How does a small protein grip a surface that is both greasy and positively charged? This site on Aspergillus mL53, a protein of the large mitochondrial ribosomal subunit, mixes proline and phenylalanine with long, flexible arginines and a lysine. A binder has to cover the oily parts without leaving nearby charges and backbone groups stranded away from water.

The target sequence: MFASPSNTKHSSASRSLEKVETSNCSSSPIQQDRVQFFKMTIPVQTITTLRTSFNPFSKSSRPCRILLSILRNPNTAPASSPTHIDIKVNQLPRVSTQQPEVTVGFKGGKELKIEVGKRQLKIGDVIEEIARVGRAIEREESLKG

The starting design, an 84-residue minibinder: SRDERVLRIFMRMADRFAPPPGEPEDPDDDYYRMKRAARRGDRDGVIDILYDPMHALEIPASDVDFLRNNPRLMNRFMRYVASR

Structure prediction before any mutation:
Amino acid sequence: MFASPSNTKHSSASRSLEKVETSNCSSSPIQQDRVQFFKMTIPVQTITTLRTSFNPFSKSSRPCRILLSILRNPNTAPASSPTHIDIKVNQLPRVSTQQPEVTVGFKGGKELKIEVGKRQLKIGDVIEEIARVGRAIEREESLKG
Amino acid sequence: SRDERVLRIFMRMADRFAPPPGEPEDPDDDYYRMKRAARRGDRDGVIDILYDPMHALEIPASDVDFLRNNPRLMNRFMRYVASR
């Protein structure tokens, strides 16, 4: 049920609480807090490439878009950075029948392909799969070292 | 000109992602959310969707800022999306 409190635009108190809740959707401080949390969960130093395909306007592609916003940042963008991630985005047009997907490349050459649309995954599911692989790579590297 | 180049970027995006004619409008589809905002003249609603990380990743925020700050171009884009 999505009854709209139509008079909230005239009431700053109700709109302020709803604005904070609405800001939880995709804007500013709450989204930035989620991005920082996910950065701390993902061993970003193990990731070398990100390739993703999605329709930017489709609901099912939201986990791909959120992951992209997490991994494309000033620490990963420069090619000279030790945490650089090579990112390729394939924006699918509306007519495409292809479902959203992500392929993450890790140090050592391992790749993880996640069929986000087919599996109807949410961002937390995607993060968990990436983190599991990244932690395994960190463990193997520490044993060799 | 920069005006026409920026507007063309947004029009090409809209063309690429507009649903086929006759498709039922899904209220959760972000393109239809943008189209409805454009039909009612809600510039802020359209701009919010264009800034949304879901869409702005291929269009620099500076181009969205340019469109937002140019009312003539913004109105042309709004009419284009509404008519699609």

All structures and binding effects here are computed predictions, not measurements. Each step edits the best design so far, called the reference, which at first is the starting design.

F17Y+H55N: good idea or bad idea for binding? Good idea, as predicted affinity rises. In the binder's first helix, the new tyrosine keeps a ring against target P56, F57 and P93, though it gives up contact with Q91 and L92. In the third helix, histidine touched target F57 and hydrogen-bonded to the P56 backbone, whereas asparagine bonds to target R65. Binder E23 also gains a salt bridge to target R94. Better polar pairing may explain the gain, but neither edit can take sole credit. Both enter the reference.

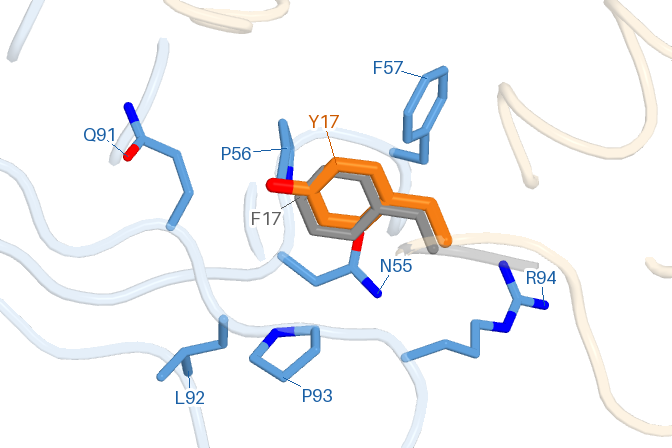
F17Y beside target P56, F57, P93 and R94, with the old side chain gray, the new one orange and the target blue. Each close-up shows one of several predicted models, with close polar atoms joined by dashes; the text counts only contacts that most of the models share.

Might the Y31F+P53V variant be expected to bind more poorly? No, it is predicted to bind better. Position 31, in the binder's second helix, sheds a hydroxyl and stays against target F57. In the third helix, valine reaches that same ring, where proline had no lasting contact. The pose shifts, and binder Y17 gains a hydrogen bond to the target's L92 backbone. A more complete oily enclosure for F57 is a plausible reason, and both edits are carried forward.

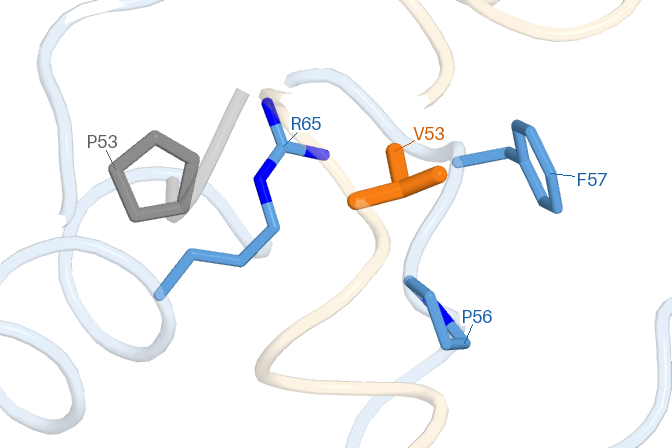
P53V near target P56, F57 and R65, with the old binder laid onto the new pose.

What does Y17Q+V53M do to the strength of the complex? It weakens it, in the prediction. Glutamine hydrogen-bonds to target N55, but loses the tyrosine's contact with P93 and the backbone bond to R94. Methionine still meets target F57 and extends to R65 as the binder shifts. The new contacts apparently cannot replace a broad ring, and the reference stands.

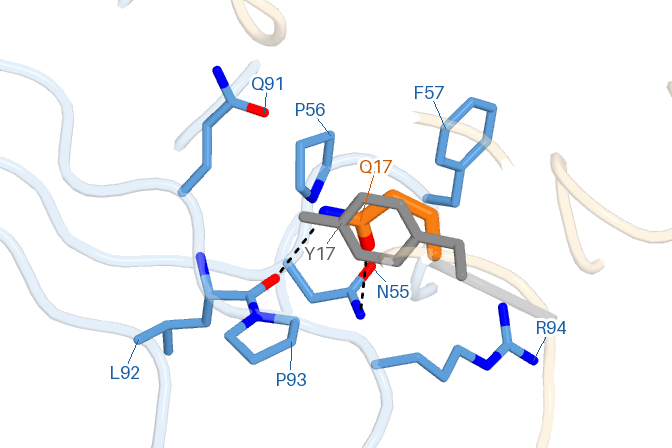
Y17Q among target N55, P56, F57 and P93.

Were the binder to carry E23Y+L57K, how would it fare? Likely far worse than the reference. Binder E23, in a loop, had a salt bridge to target R94, while binder L57, in the third helix, lay against target P56 and F57. The variant cannot be placed reliably, so its contacts are unknown. Removing a charge pair and putting lysine on an oily patch could both be costly.

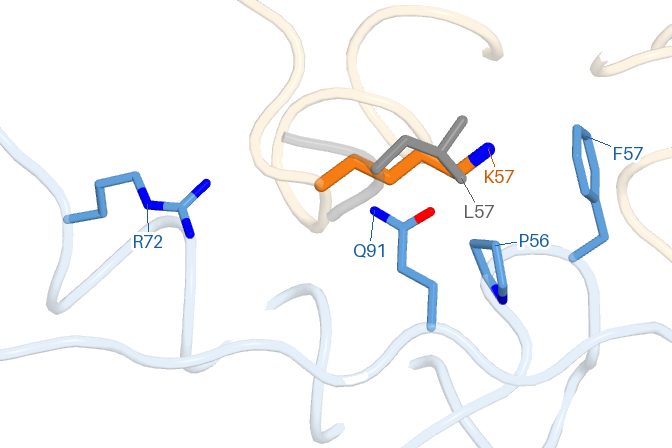
L57K with target P56, F57, R72 and Q91.

Does D30Q+Y51N weaken binding? No, predicted binding looks about the same. At position 30 in the second helix, glutamine keeps the backbone hydrogen bond and packing with target F57, but loses aspartate's salt bridges to R62 and R65. Binder position 51, in the third helix, has no stable target contact either way. In the shifted pose, binder D52 pairs with target R65, which may compensate. The reference is unchanged.

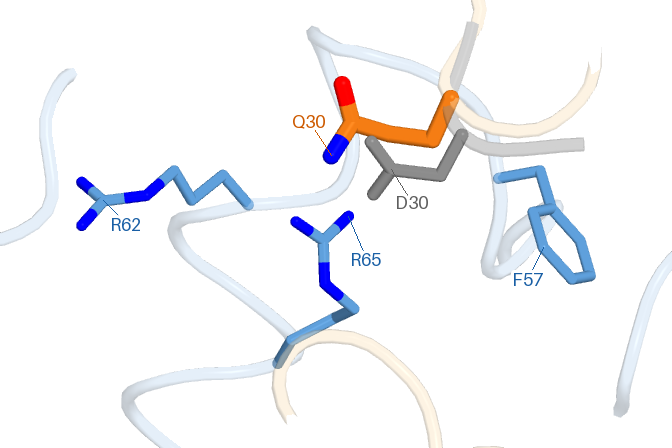
D30Q beside target F57, R62 and R65.

Is N55D+S83A a good idea or a bad one? Neither, really: computed binding holds steady. Aspartate at binder position 55 retains the backbone hydrogen bond to target R72, while losing asparagine's side-chain bond to it and the contact with L68. A negative charge near arginine might offset that loss. Position 83, in the binder's fifth helix, engages the target in neither form. These edits are not kept.

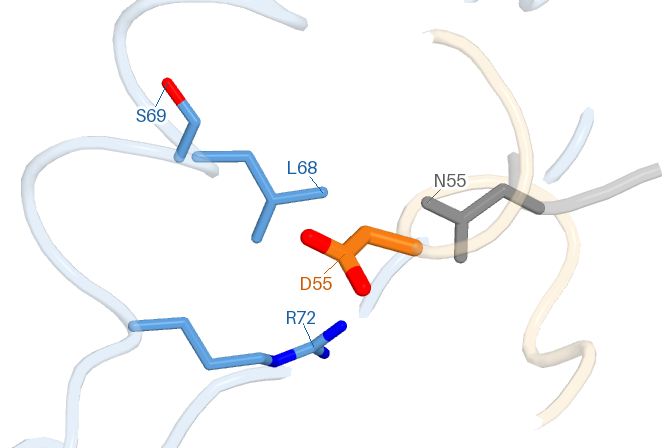
N55D near target L68, S69 and R72.

Might Y51L+L57G bind the target more poorly? Yes, poorer binding is expected. Binder position 51 still has no lasting contact. Glycine removes the side chain that covered target P56 and F57, and only grazes R72 and Q91. The binder shifts, and its R16 and Y17 lose hydrogen bonds to target Q91 and L92. The missing leucine seems the likelier cause, perhaps compounded by glycine's tendency to loosen helices.

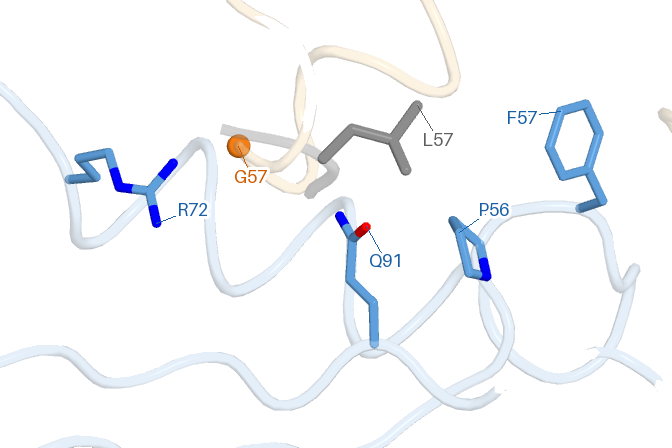
L57G with target P56, F57, R72 and Q91.

What does Y51H+V53Q do to the complex? It weakens predicted binding. Histidine finds no steady partner, while glutamine keeps valine's contact with target F57, adds P56 and R65, and hydrogen-bonds to the P56 backbone in a shifted pose. The contacts alone do not explain the drop. One possibility is that taking an amide out of water costs more than the new bond repays.

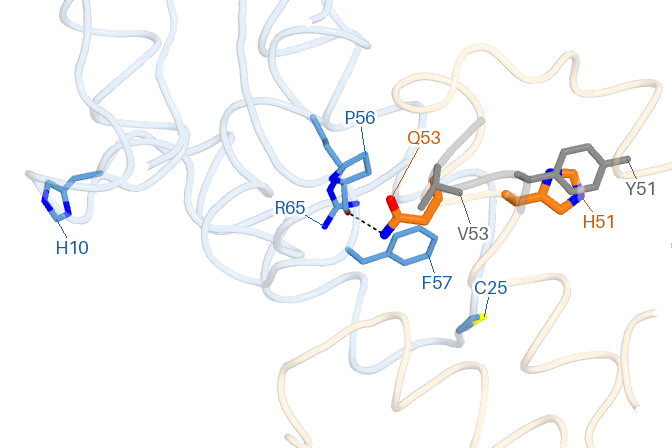
V53Q+Y51H with target H10, C25, P56, F57 and R65.

How would a binder carrying Y17T+D48I fare? Far worse than the reference, by prediction. Tyrosine spanned target N55, P56, F57 and P93, whereas binder D48, in the third helix, had no regular contact. No trustworthy arrangement emerges for the variant. Threonine is probably too short to fill the ring's place, though isoleucine could also disturb the binder itself.

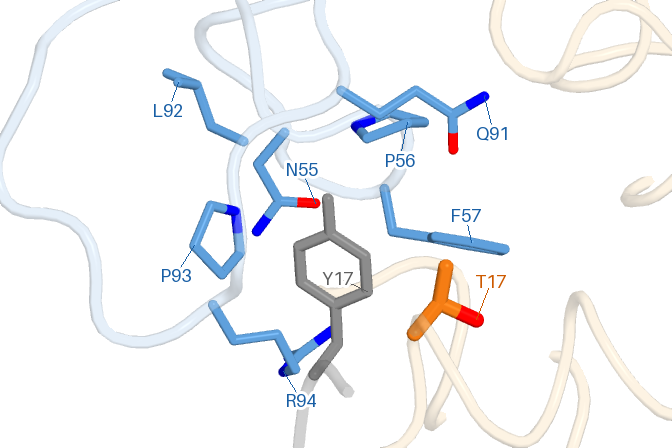
Y17T among target N55, P56, F57 and P93.

Does D29L+L57Y weaken binding? Yes, and the predicted loss is large. Leucine at binder loop position 29 cannot form aspartate's salt bridge to target R94. Tyrosine at binder position 57 may be too bulky for the spot leucine occupied against target P56 and F57. Both explanations rest on the old contacts, because the new pose is too uncertain to read.

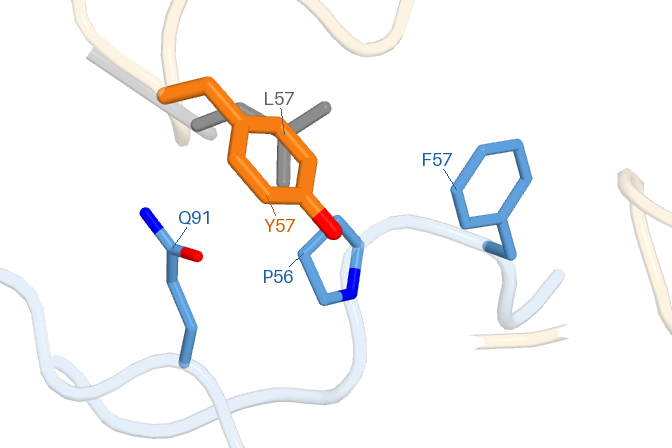
L57Y beside target P56, F57 and Q91.

R16Y+V53W: good or bad for binding? Bad, with a steep drop in predicted affinity. In the reference, R16 in the binder's first helix hydrogen-bonds to target Q91, and V53 rests against target F57. The variant has no dependable docking position. Tryptophan could crowd a space that suits valine, and tyrosine may not reproduce arginine's bond.

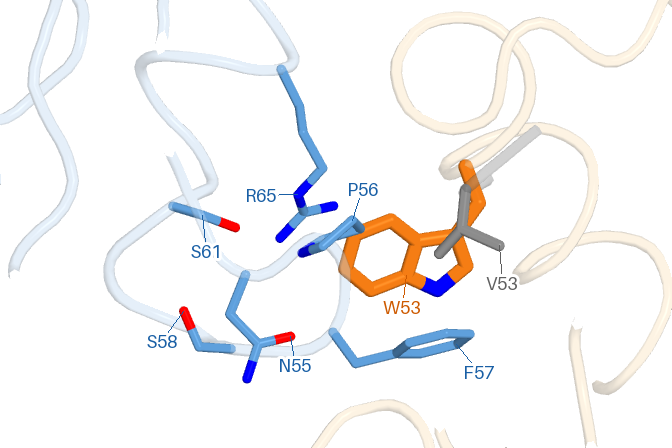
V53W near target P56, F57, S58 and R65.

Should we expect D29W+F31Y to bind more poorly? Yes, the prediction is worse. Tryptophan leans on target R94 in place of a salt bridge, and the restored tyrosine still touches target F57. As the pose moves, binder Y17 and P19 also lose their holds on R94. This suggests that the arginine prefers an acidic partner, although the returning hydroxyl may contribute.

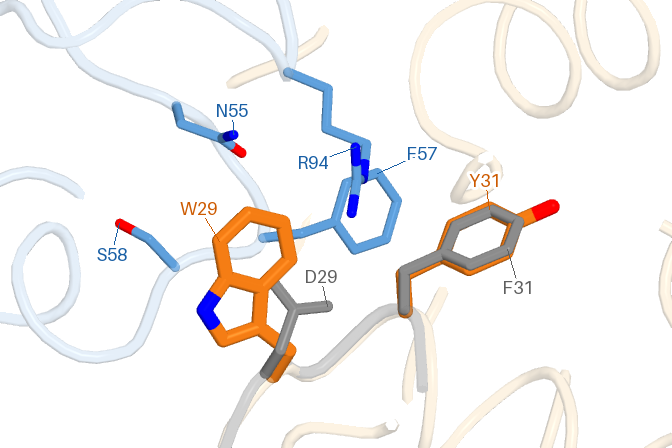
D29W+F31Y with target N55, F57, S58 and R94.

What does L57P+E58D do to the strength of the complex? It weakens the modelled complex greatly. Proline meets target Q91 instead of P56 and F57. In the adjoining binder loop, aspartate loses glutamate's salt bridge to target R72 and merely brushes Q91. The binder shifts, and its N55 loses a hydrogen bond to R72. Proline may distort the helix end, while the shorter acid may lack the necessary reach.

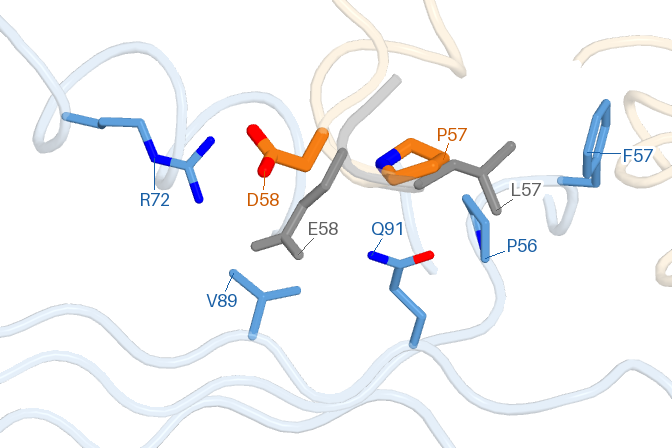
L57P+E58D with target P56, F57, R72 and Q91.

Were the binder to carry D28Y+N55W, how would it compare? It is expected to do worse than the reference. Tyrosine at loop position 28 still touches target K59, but the salt bridge is gone, as is a backbone bond to R62. Tryptophan keeps the backbone bond to target R72, losing asparagine's side-chain bond and its contact with L68. In this shifted pose, bulk seems a poor substitute for polar pairing.

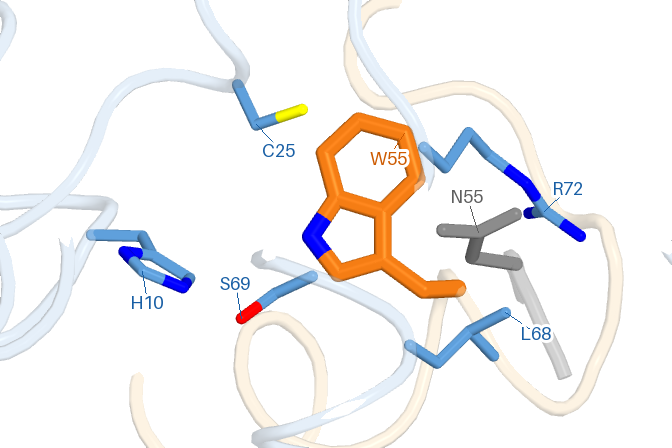
N55W near target L68, S69 and R72.

Does Y17N+Y51L weaken binding? Yes, it is predicted to. Asparagine keeps contact with target F57 and the backbone bond to R94, but lets go of target N55, P56, L92 and P93. With the pose shifted, leucine just skims target T22, where tyrosine had no steady partner. Reduced coverage at binder position 17 is the likelier explanation.

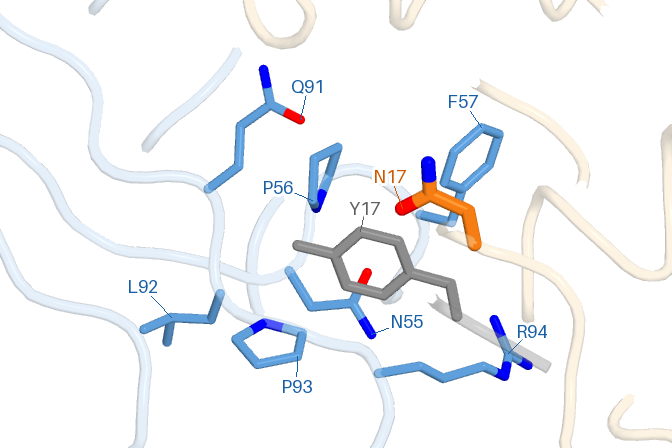
Y17N among target P56, F57, P93 and R94.

Is D29I+L57V a good idea or a bad one for binding? A bad one, as computed binding falls sharply. The edits remove an acid paired with target R94 and shorten the side chain lying against target P56 and F57. No reliable pose shows what replaces these contacts. Valine is still oily, so shape may matter at binder position 57, but the lost charge could also account for the result.

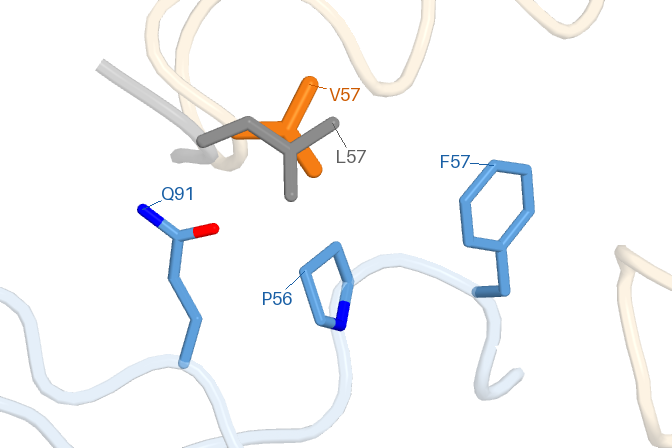
L57V beside target P56, F57 and Q91.

Might Y17M+N55Q bind more poorly? Yes, weaker binding is expected. Methionine covers target P56 and F57 but loses target N55, P93 and the bonds to L92 and R94. Glutamine retains only the backbone bond to target R72, and binder E23 loses its salt bridge to R94. Flexible replacements apparently fail to match the fit of the ring and the shorter amide.

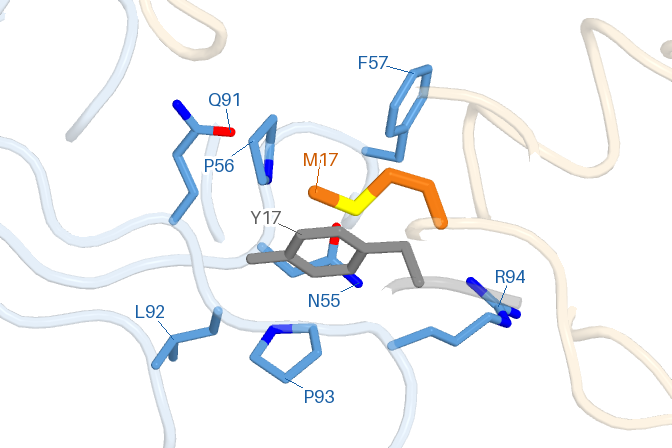
Y17M among target P56, F57, L92 and P93.

The best design overall is therefore the reference from the second step, carrying F17Y+Y31F+P53V+H55N. It is predicted to bind far better than the start, with a confidently modelled interface.

Its sequence: SRDERVLRIFMRMADRYAPPPGEPEDPDDDFYRMKRAARRGDRDGVIDILYDVMNALEIPASDVDFLRNNPRLMNRFMRYVASR

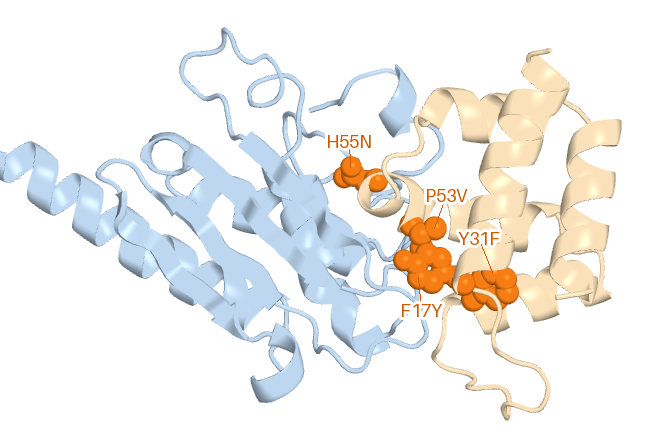
The final complex, with the target pale blue, the binder pale orange and the side chains that differ from the start as orange spheres.

So what does this target want? The predictions favor a fitted, oily enclosure around target P56 and F57, built from binder M13, Y17, F31, V53, A56 and L57. That means an aromatic ring at 17, phenylalanine at 31, compact valine at 53 and leucine at 57. Because the edits came in pairs, each individual preference is an inference.

Around that core, the predictions favor acids facing the target's positive charges: binder E23 and D29 for target R94, D28 for K59, and E58 for R72. Binder R16 and N55 add hydrogen bonds to target Q91 and R72, and there appears to be room for glutamine at binder position 30 or aspartate at 55. The changes to avoid are losing the ring at 17, placing longer or bulkier side chains at 53 or 55, replacing leucine at 57, and trading the loop acids for oily or aromatic residues.